Client: The target is pyridoxamine 5'-phosphate oxidase from Actinomycetes: MSVKVDLDRLSGTLADFTFAYLVTVGDDFRAHTVAVSPVLSGGTFDVGPVGNGTRRNTSAHPDVTLVWPPHDPGGHSLIVDGRGRVDGDAVTVTPVGAVLHRPAPT

The starting nanobody is: QVQLQESGGGLVQPGGSLRLSCAASGSDFSTLVAGWYRQTPGNQRELVATINDRGGTNYADSLKGRFTISRENAENTVYLQMNSLKPEDTAIYYCKYYVTDDDGTLTEYWGQGTQVTVSS

Consultant: All structures and outcomes here are computed predictions, not measurements.

Client: Numbering each chain sequentially, what does V33L/D53N/Y98H do to the nanobody?

Consultant: Predicted affinity is lower, so the starting design stays. The substitutions fall in CDR1, CDR2 and CDR3 respectively, but neither design settles convincingly on the target, so contacts cannot explain the difference.

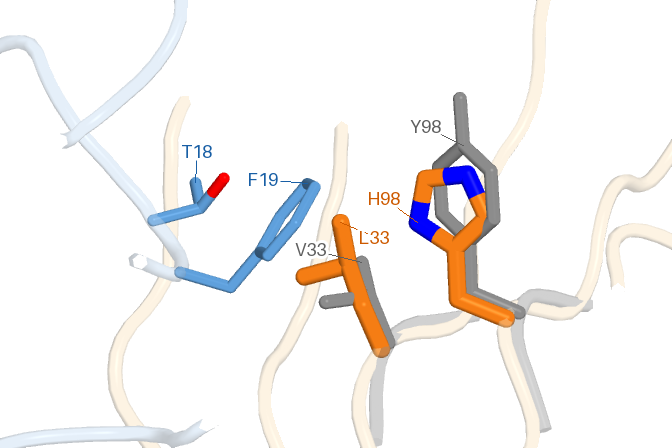
V33L and Y98H near target Thr18 and Phe19, with old side chains gray, new ones orange and target residues blue. Here and below, any dashes link polar atoms that lie close in one sampled model; the text goes by what most predictions agree on, which may be fewer bonds.

Client: What about V33A?

Consultant: It is expected to help greatly, and this becomes the best design so far. The nanobody now takes a defined position, with its Ala33 just grazing target Thr18. Trimming the branched valine probably lets CDR1 sit close enough for the surrounding interface to form.

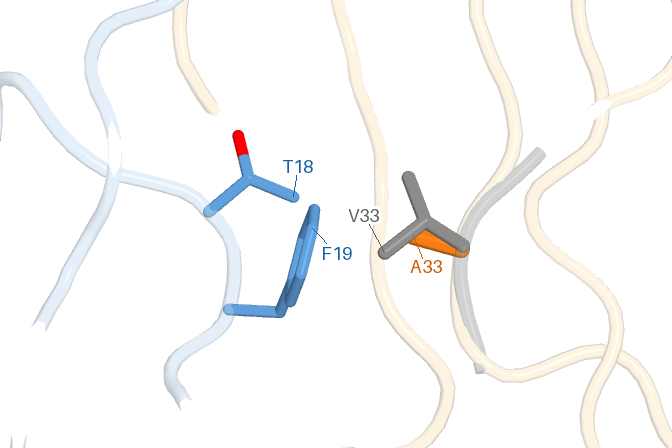
V33A beside target Thr18 and Phe19.

Client: Building on that, N52Q in CDR2?

Consultant: Predicted affinity is much lower. Binder Asn52 hydrogen-bonds to the backbone of target Thr18, whereas the glutamine variant has no reliable placement. The extra methylene may push the amide past its partner, and asparagine stays.

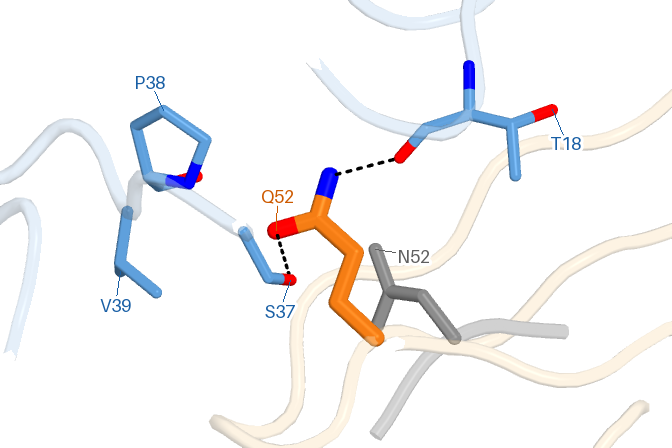
N52Q with target Thr18, Ser37, Pro38 and Val39.

Client: How does T50V/Y98N/L106V fare?

Consultant: It is expected to hurt badly and is dropped. Binder Thr50 hydrogen-bonds to target Thr18 and rests against it and His71. Binder Tyr98 and Leu106 both cover target Phe19, with the leucine also reaching Tyr21 and Ala35. The variant loses its defined placement, plausibly from removing a hydroxyl and shrinking that hydrophobic cover together.

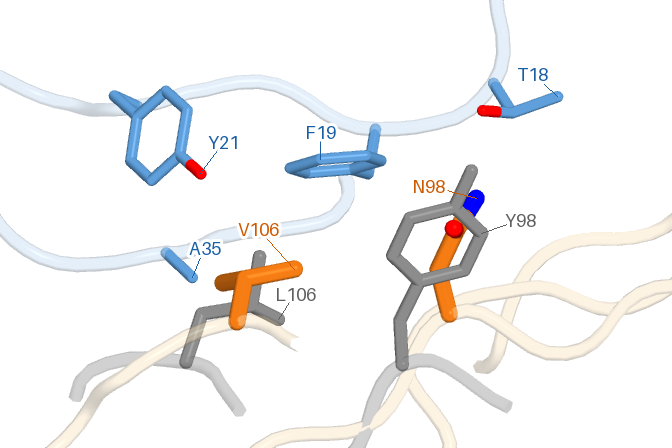
L106V and Y98N with target Thr18, Phe19, Tyr21 and Ala35.

Client: And D53N alone?

Consultant: Predicted affinity is essentially unchanged, so it is not adopted. Aspartate and asparagine both hydrogen-bond to target Ser37, suggesting that this contact does not need a negative charge.

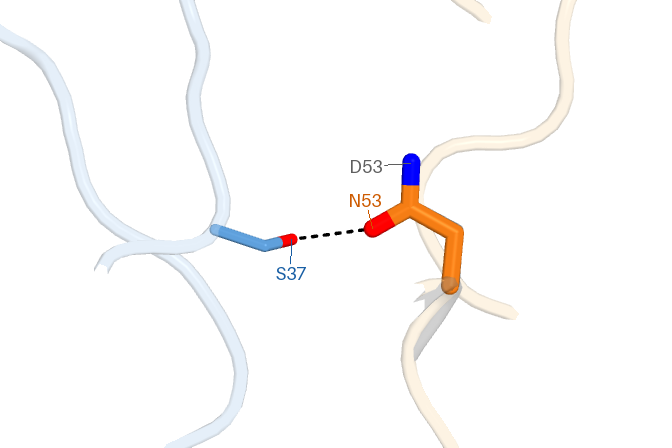
D53N beside target Ser37.

Client: What does T107S do in CDR3?

Consultant: It is expected to make little difference, and threonine stays. Neither side chain keeps contact with the target. Elsewhere, binder Arg54 gains a hydrogen bond to the backbone of target Val47, without evident benefit.

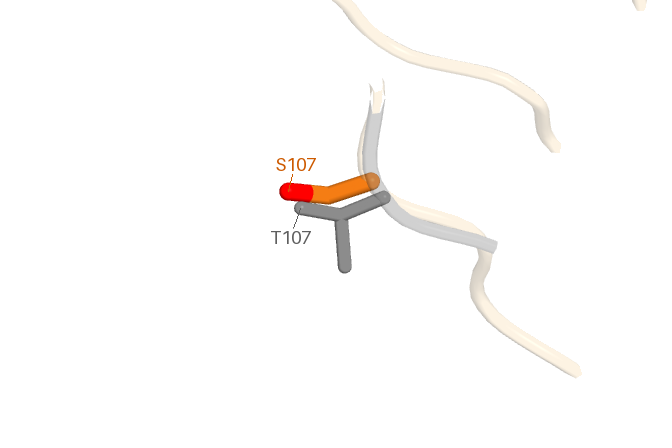
T107S, with no target residue near enough to draw.

Client: What about R54H/G104L?

Consultant: Predicted affinity is far lower, so the pair is discarded. Binder Arg54 hydrogen-bonds to target Ser37's backbone and leans on Val39, while binder Gly104 pairs backbone to backbone with target Ala35. The variant cannot be placed reliably. Histidine may lack arginine's reach, but this pair cannot separate the two effects.

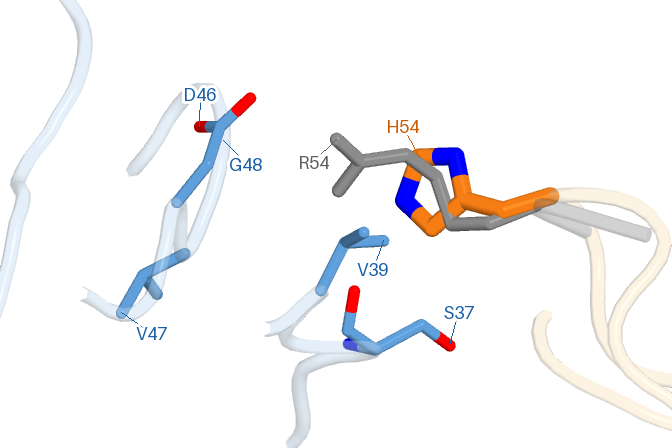
R54H overlaid on the earlier design's pose, with target Ser37, Val39, Asp46, Val47 and Gly48.

Client: And D53N/R54Y/D103F?

Consultant: That is expected to hurt severely, leaving no dependable pose, and is rejected. D53N was neutral alone, and binder Asp103 only brushes target Val34. Losing the contacts of binder Arg54 is therefore a plausible cause, though a bulky phenylalanine in CDR3 could also interfere.

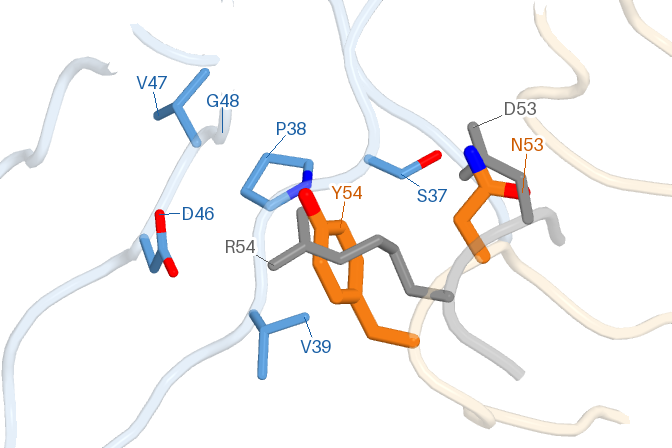
R54Y and D53N with target Ser37, Pro38, Val39, Asp46, Val47 and Gly48.

Client: What happens with Y98F?

Consultant: Predicted affinity holds about level, and tyrosine stays. Either ring lies against target Phe19, so the hydroxyl appears dispensable for this aromatic contact.

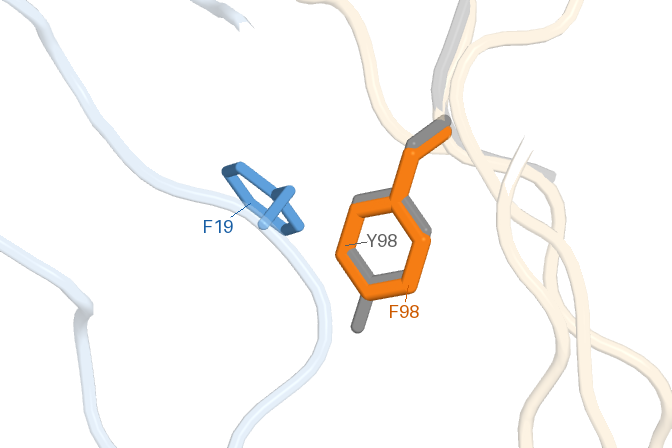
Y98F beside target Phe19.

Client: How about T50L/N58Q/Y98L?

Consultant: It is expected to hurt a great deal and is set aside. Binder Leu50 still touches target Thr18, but loses threonine's hydrogen bond to it and the contact with His71. Binder Gln58 keeps asparagine's contacts with target Asp16, adding packing against Phe17 and His71 and hydrogen bonds to Thr18 and His71. Binder Leu98 still meets target Phe19. The added contacts may not repay the lost hydroxyl and aromatic ring, though no substitution is isolated.

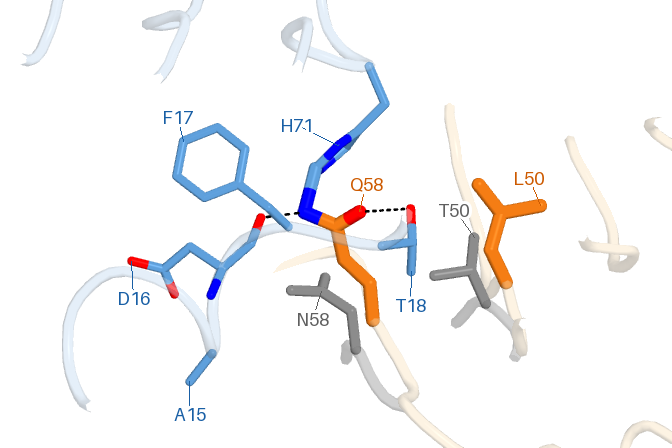
N58Q and T50L with target Ala15, Asp16, Phe17, Thr18 and His71.

Client: And T31V/A33V/A34V, all in CDR1?

Consultant: Predicted affinity is much lower, so none is kept. Binder positions 31 and 34 make no lasting target contact before or after. Binder Val33 presses on target Thr18 and Phe19, while the hydrogen bonds from binder Thr50 to target Thr18 and binder Asn58 to target Asp16 disappear. Valine may act as a wedge, consistent with the gain from V33A.

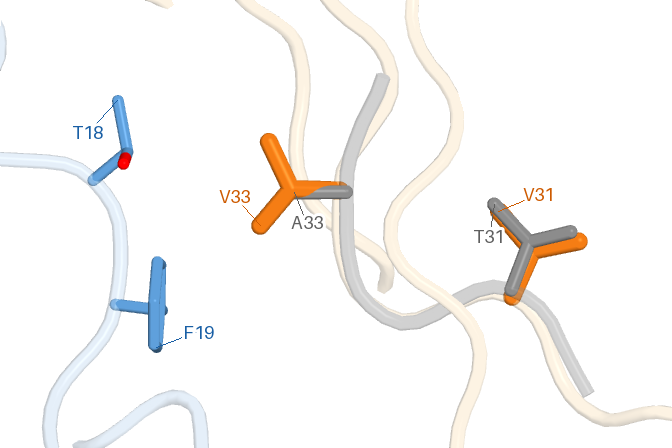
A33V and T31V with target Thr18 and Phe19.

Client: What does T100V do?

Consultant: It is expected neither to help nor to hurt, and is not carried forward. These similarly shaped side chains both just skim target Ala35, so polarity seems unimportant at this CDR3 position.

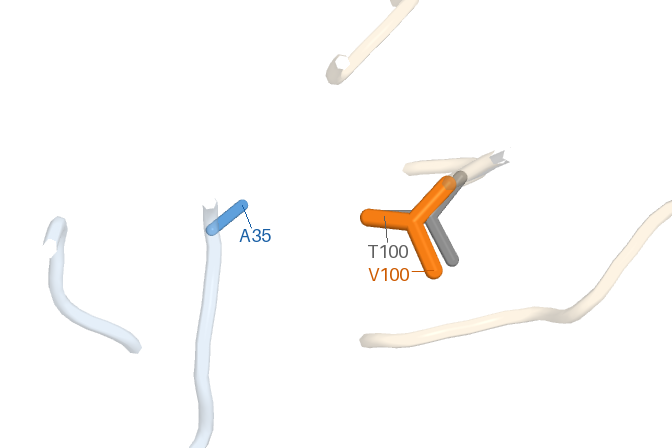
T100V beside target Ala35.

Client: What about D53N/T57K/T105R?

Consultant: Predicted affinity is higher, making this the best design so far. The contacts at these positions don't explain it: binder residue 53 still hydrogen-bonds to target Ser37, 57 still grazes target Ala15, and 105 has no persistent partner. All three substitutions make the binder more positive, which might suit a site containing target Asp16, Asp46 and Asp72.

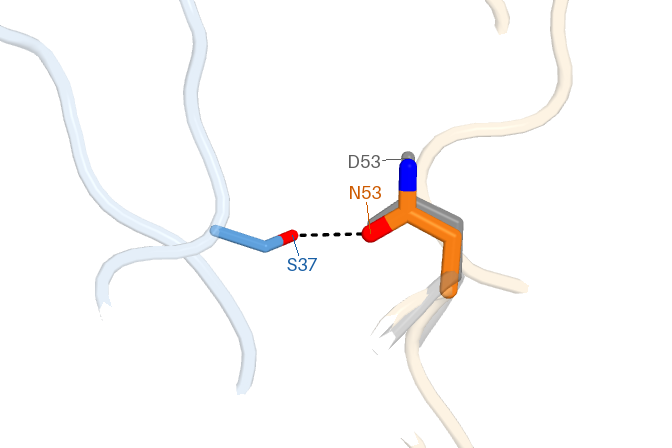
D53N next to target Ser37.

Client: From there, R54F?

Consultant: It is expected to hurt sharply, so arginine stays. Binder Arg54 now hydrogen-bonds to the backbones of target Ser37, Asp46 and Val47, lies along Ser37 and Val39, and forms a salt bridge with Asp46. A phenyl ring offers neither the charge nor the hydrogen-bond donors, which likely explains why the variant finds no settled position.

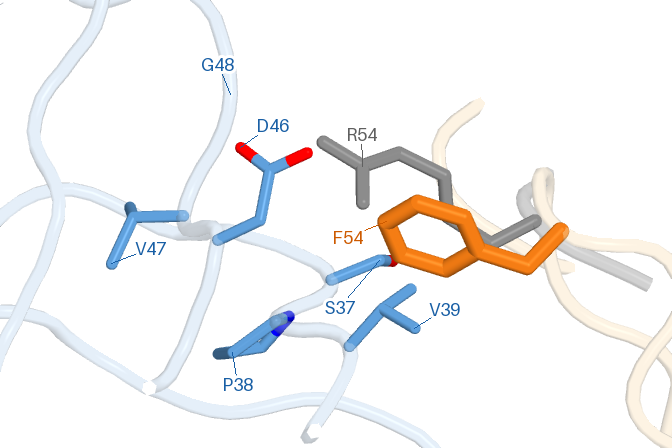
R54F overlaid on the earlier design's pose, with target Ser37, Pro38, Val39, Asp46, Val47 and Gly48.

Client: How does G56K/G104L fare?

Consultant: The pair is expected to help and joins the best design so far. Where binder Gly56 had no stable contact, Lys56 hydrogen-bonds to the backbones of target Leu14 and Phe17, at a helix end where exposed carbonyls could suit its amine. Binder Leu104 keeps the backbone bond to target Ala35 and adds hydrophobic contact with Val34 and Val50. Either could supply the gain, and R54H now looks the likelier problem in R54H/G104L.

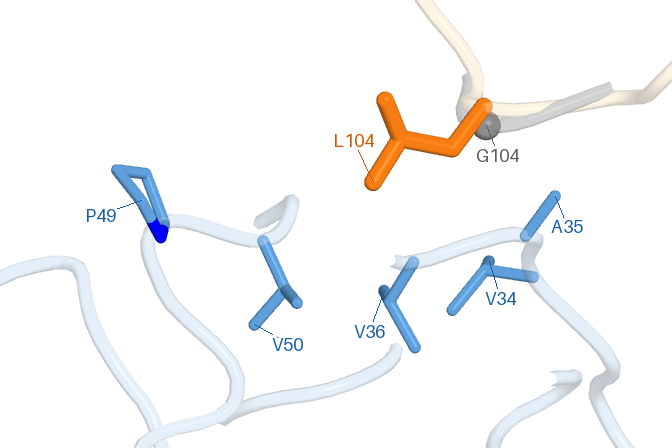
G104L with target Val34, Ala35, Val36, Pro49 and Val50.

Client: And A33S?

Consultant: Predicted affinity is far lower, and alanine stays. Its light touch on target Thr18 gives way to an uncertain placement of the whole nanobody. Serine is only slightly larger, so burying an unpaired hydroxyl may be the cost.

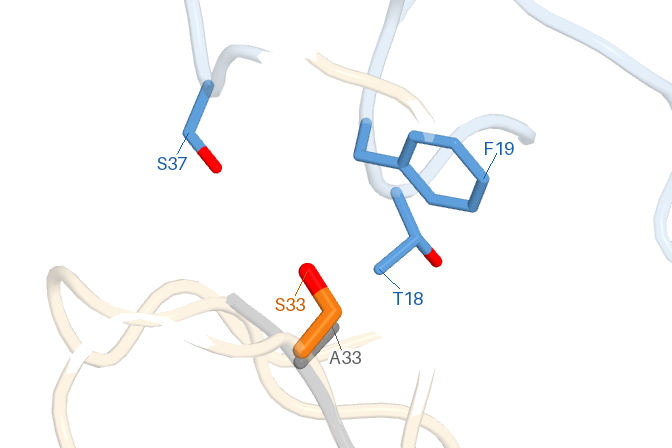
A33S overlaid on the earlier design's pose, with target Thr18, Phe19 and Ser37.

Client: What about N52V/L104F?

Consultant: This is expected to hurt greatly and is dropped. Binder Val52 sits against target Thr18 and Ser37 but loses asparagine's hydrogen bond. Binder Phe104 retains leucine's contacts and adds target Gly51. Elsewhere, binder Tyr37 loses its bond to target His71's backbone, and binder Asn58 leaves target Asp16 for the backbone of Ala15. Either substitution might shift the nanobody enough to disturb this polar network.

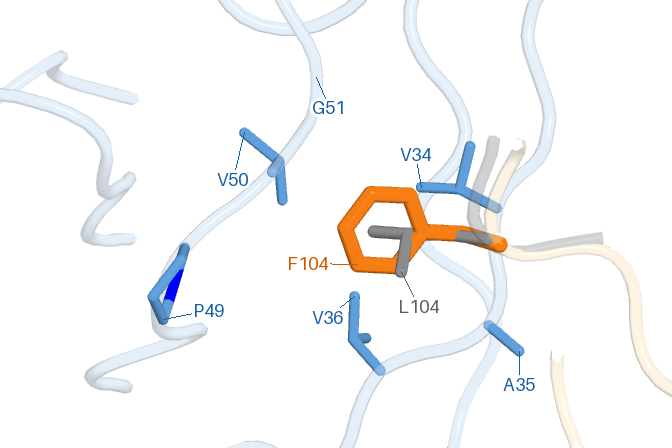
L104F with target Val34, Ala35, Val36, Pro49, Val50 and Gly51.

Client: And R54Q/L104G/L106Y?

Consultant: Predicted affinity is much lower, with no trustworthy pose, so the variant is rejected. Glutamine cannot form arginine's salt bridge with target Asp46, and glycine removes the side chain covering target Val34 and Val50. Tyrosine may also crowd binder Leu106's place against target Phe19, Tyr21 and Ala35. Their separate contributions are unknown.

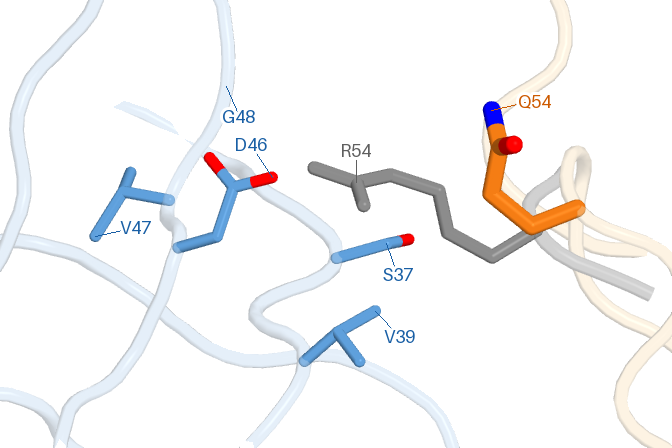
R54Q overlaid on the earlier design's pose, with target Ser37, Val39, Asp46, Val47 and Gly48.

Client: Which design is best overall?

Consultant: The one carrying V33A/D53N/G56K/T57K/G104L/T105R, which has a confidently modelled interface and far higher predicted affinity than the start: QVQLQESGGGLVQPGGSLRLSCAASGSDFSTLAAGWYRQTPGNQRELVATINNRGKKNYADSLKGRFTISRENAENTVYLQMNSLKPEDTAIYYCKYYVTDDDLRLTEYWGQGTQVTVSS

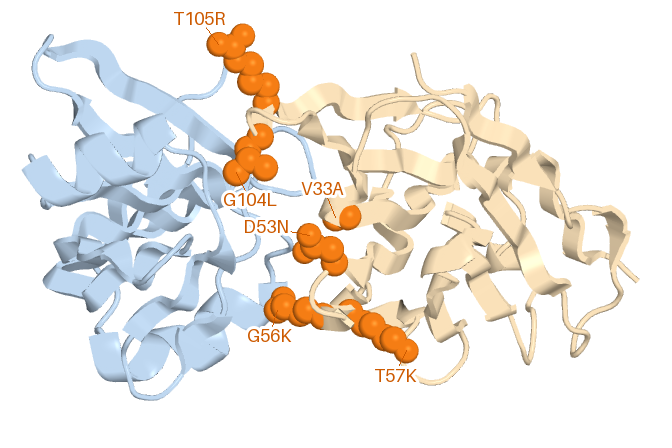
The final complex, with the target pale blue, the binder pale orange and side chains differing from the start as orange spheres.

Client: What does this target want from a binder?

Consultant: The predictions favor a polar CDR2 that hydrogen-bonds extensively to the target's backbone. Binder Arg54 supplies reach and charge toward target Ser37, Asp46 and Val47, while the short side chains of binder Thr50 and Asn52 hold target Thr18. Binder Lys56 and Asn58 engage the target between Leu14 and Phe17, and binder position 53 accepts aspartate or asparagine. Framework Tyr37 and Leu47 meet target His71.

Beside that network, they favor hydrophobic cover: binder Leu32, Leu106 and an aromatic ring at 98 around target Phe19, and binder Leu104 against target Val34 and Val50. Binder position 33 does best small and nonpolar, as alanine, and extra positive charge may help.

They argue against replacing binder Arg54 or Asn52, adding bulk or polarity at 33, and trading established hydrogen bonds for more packing.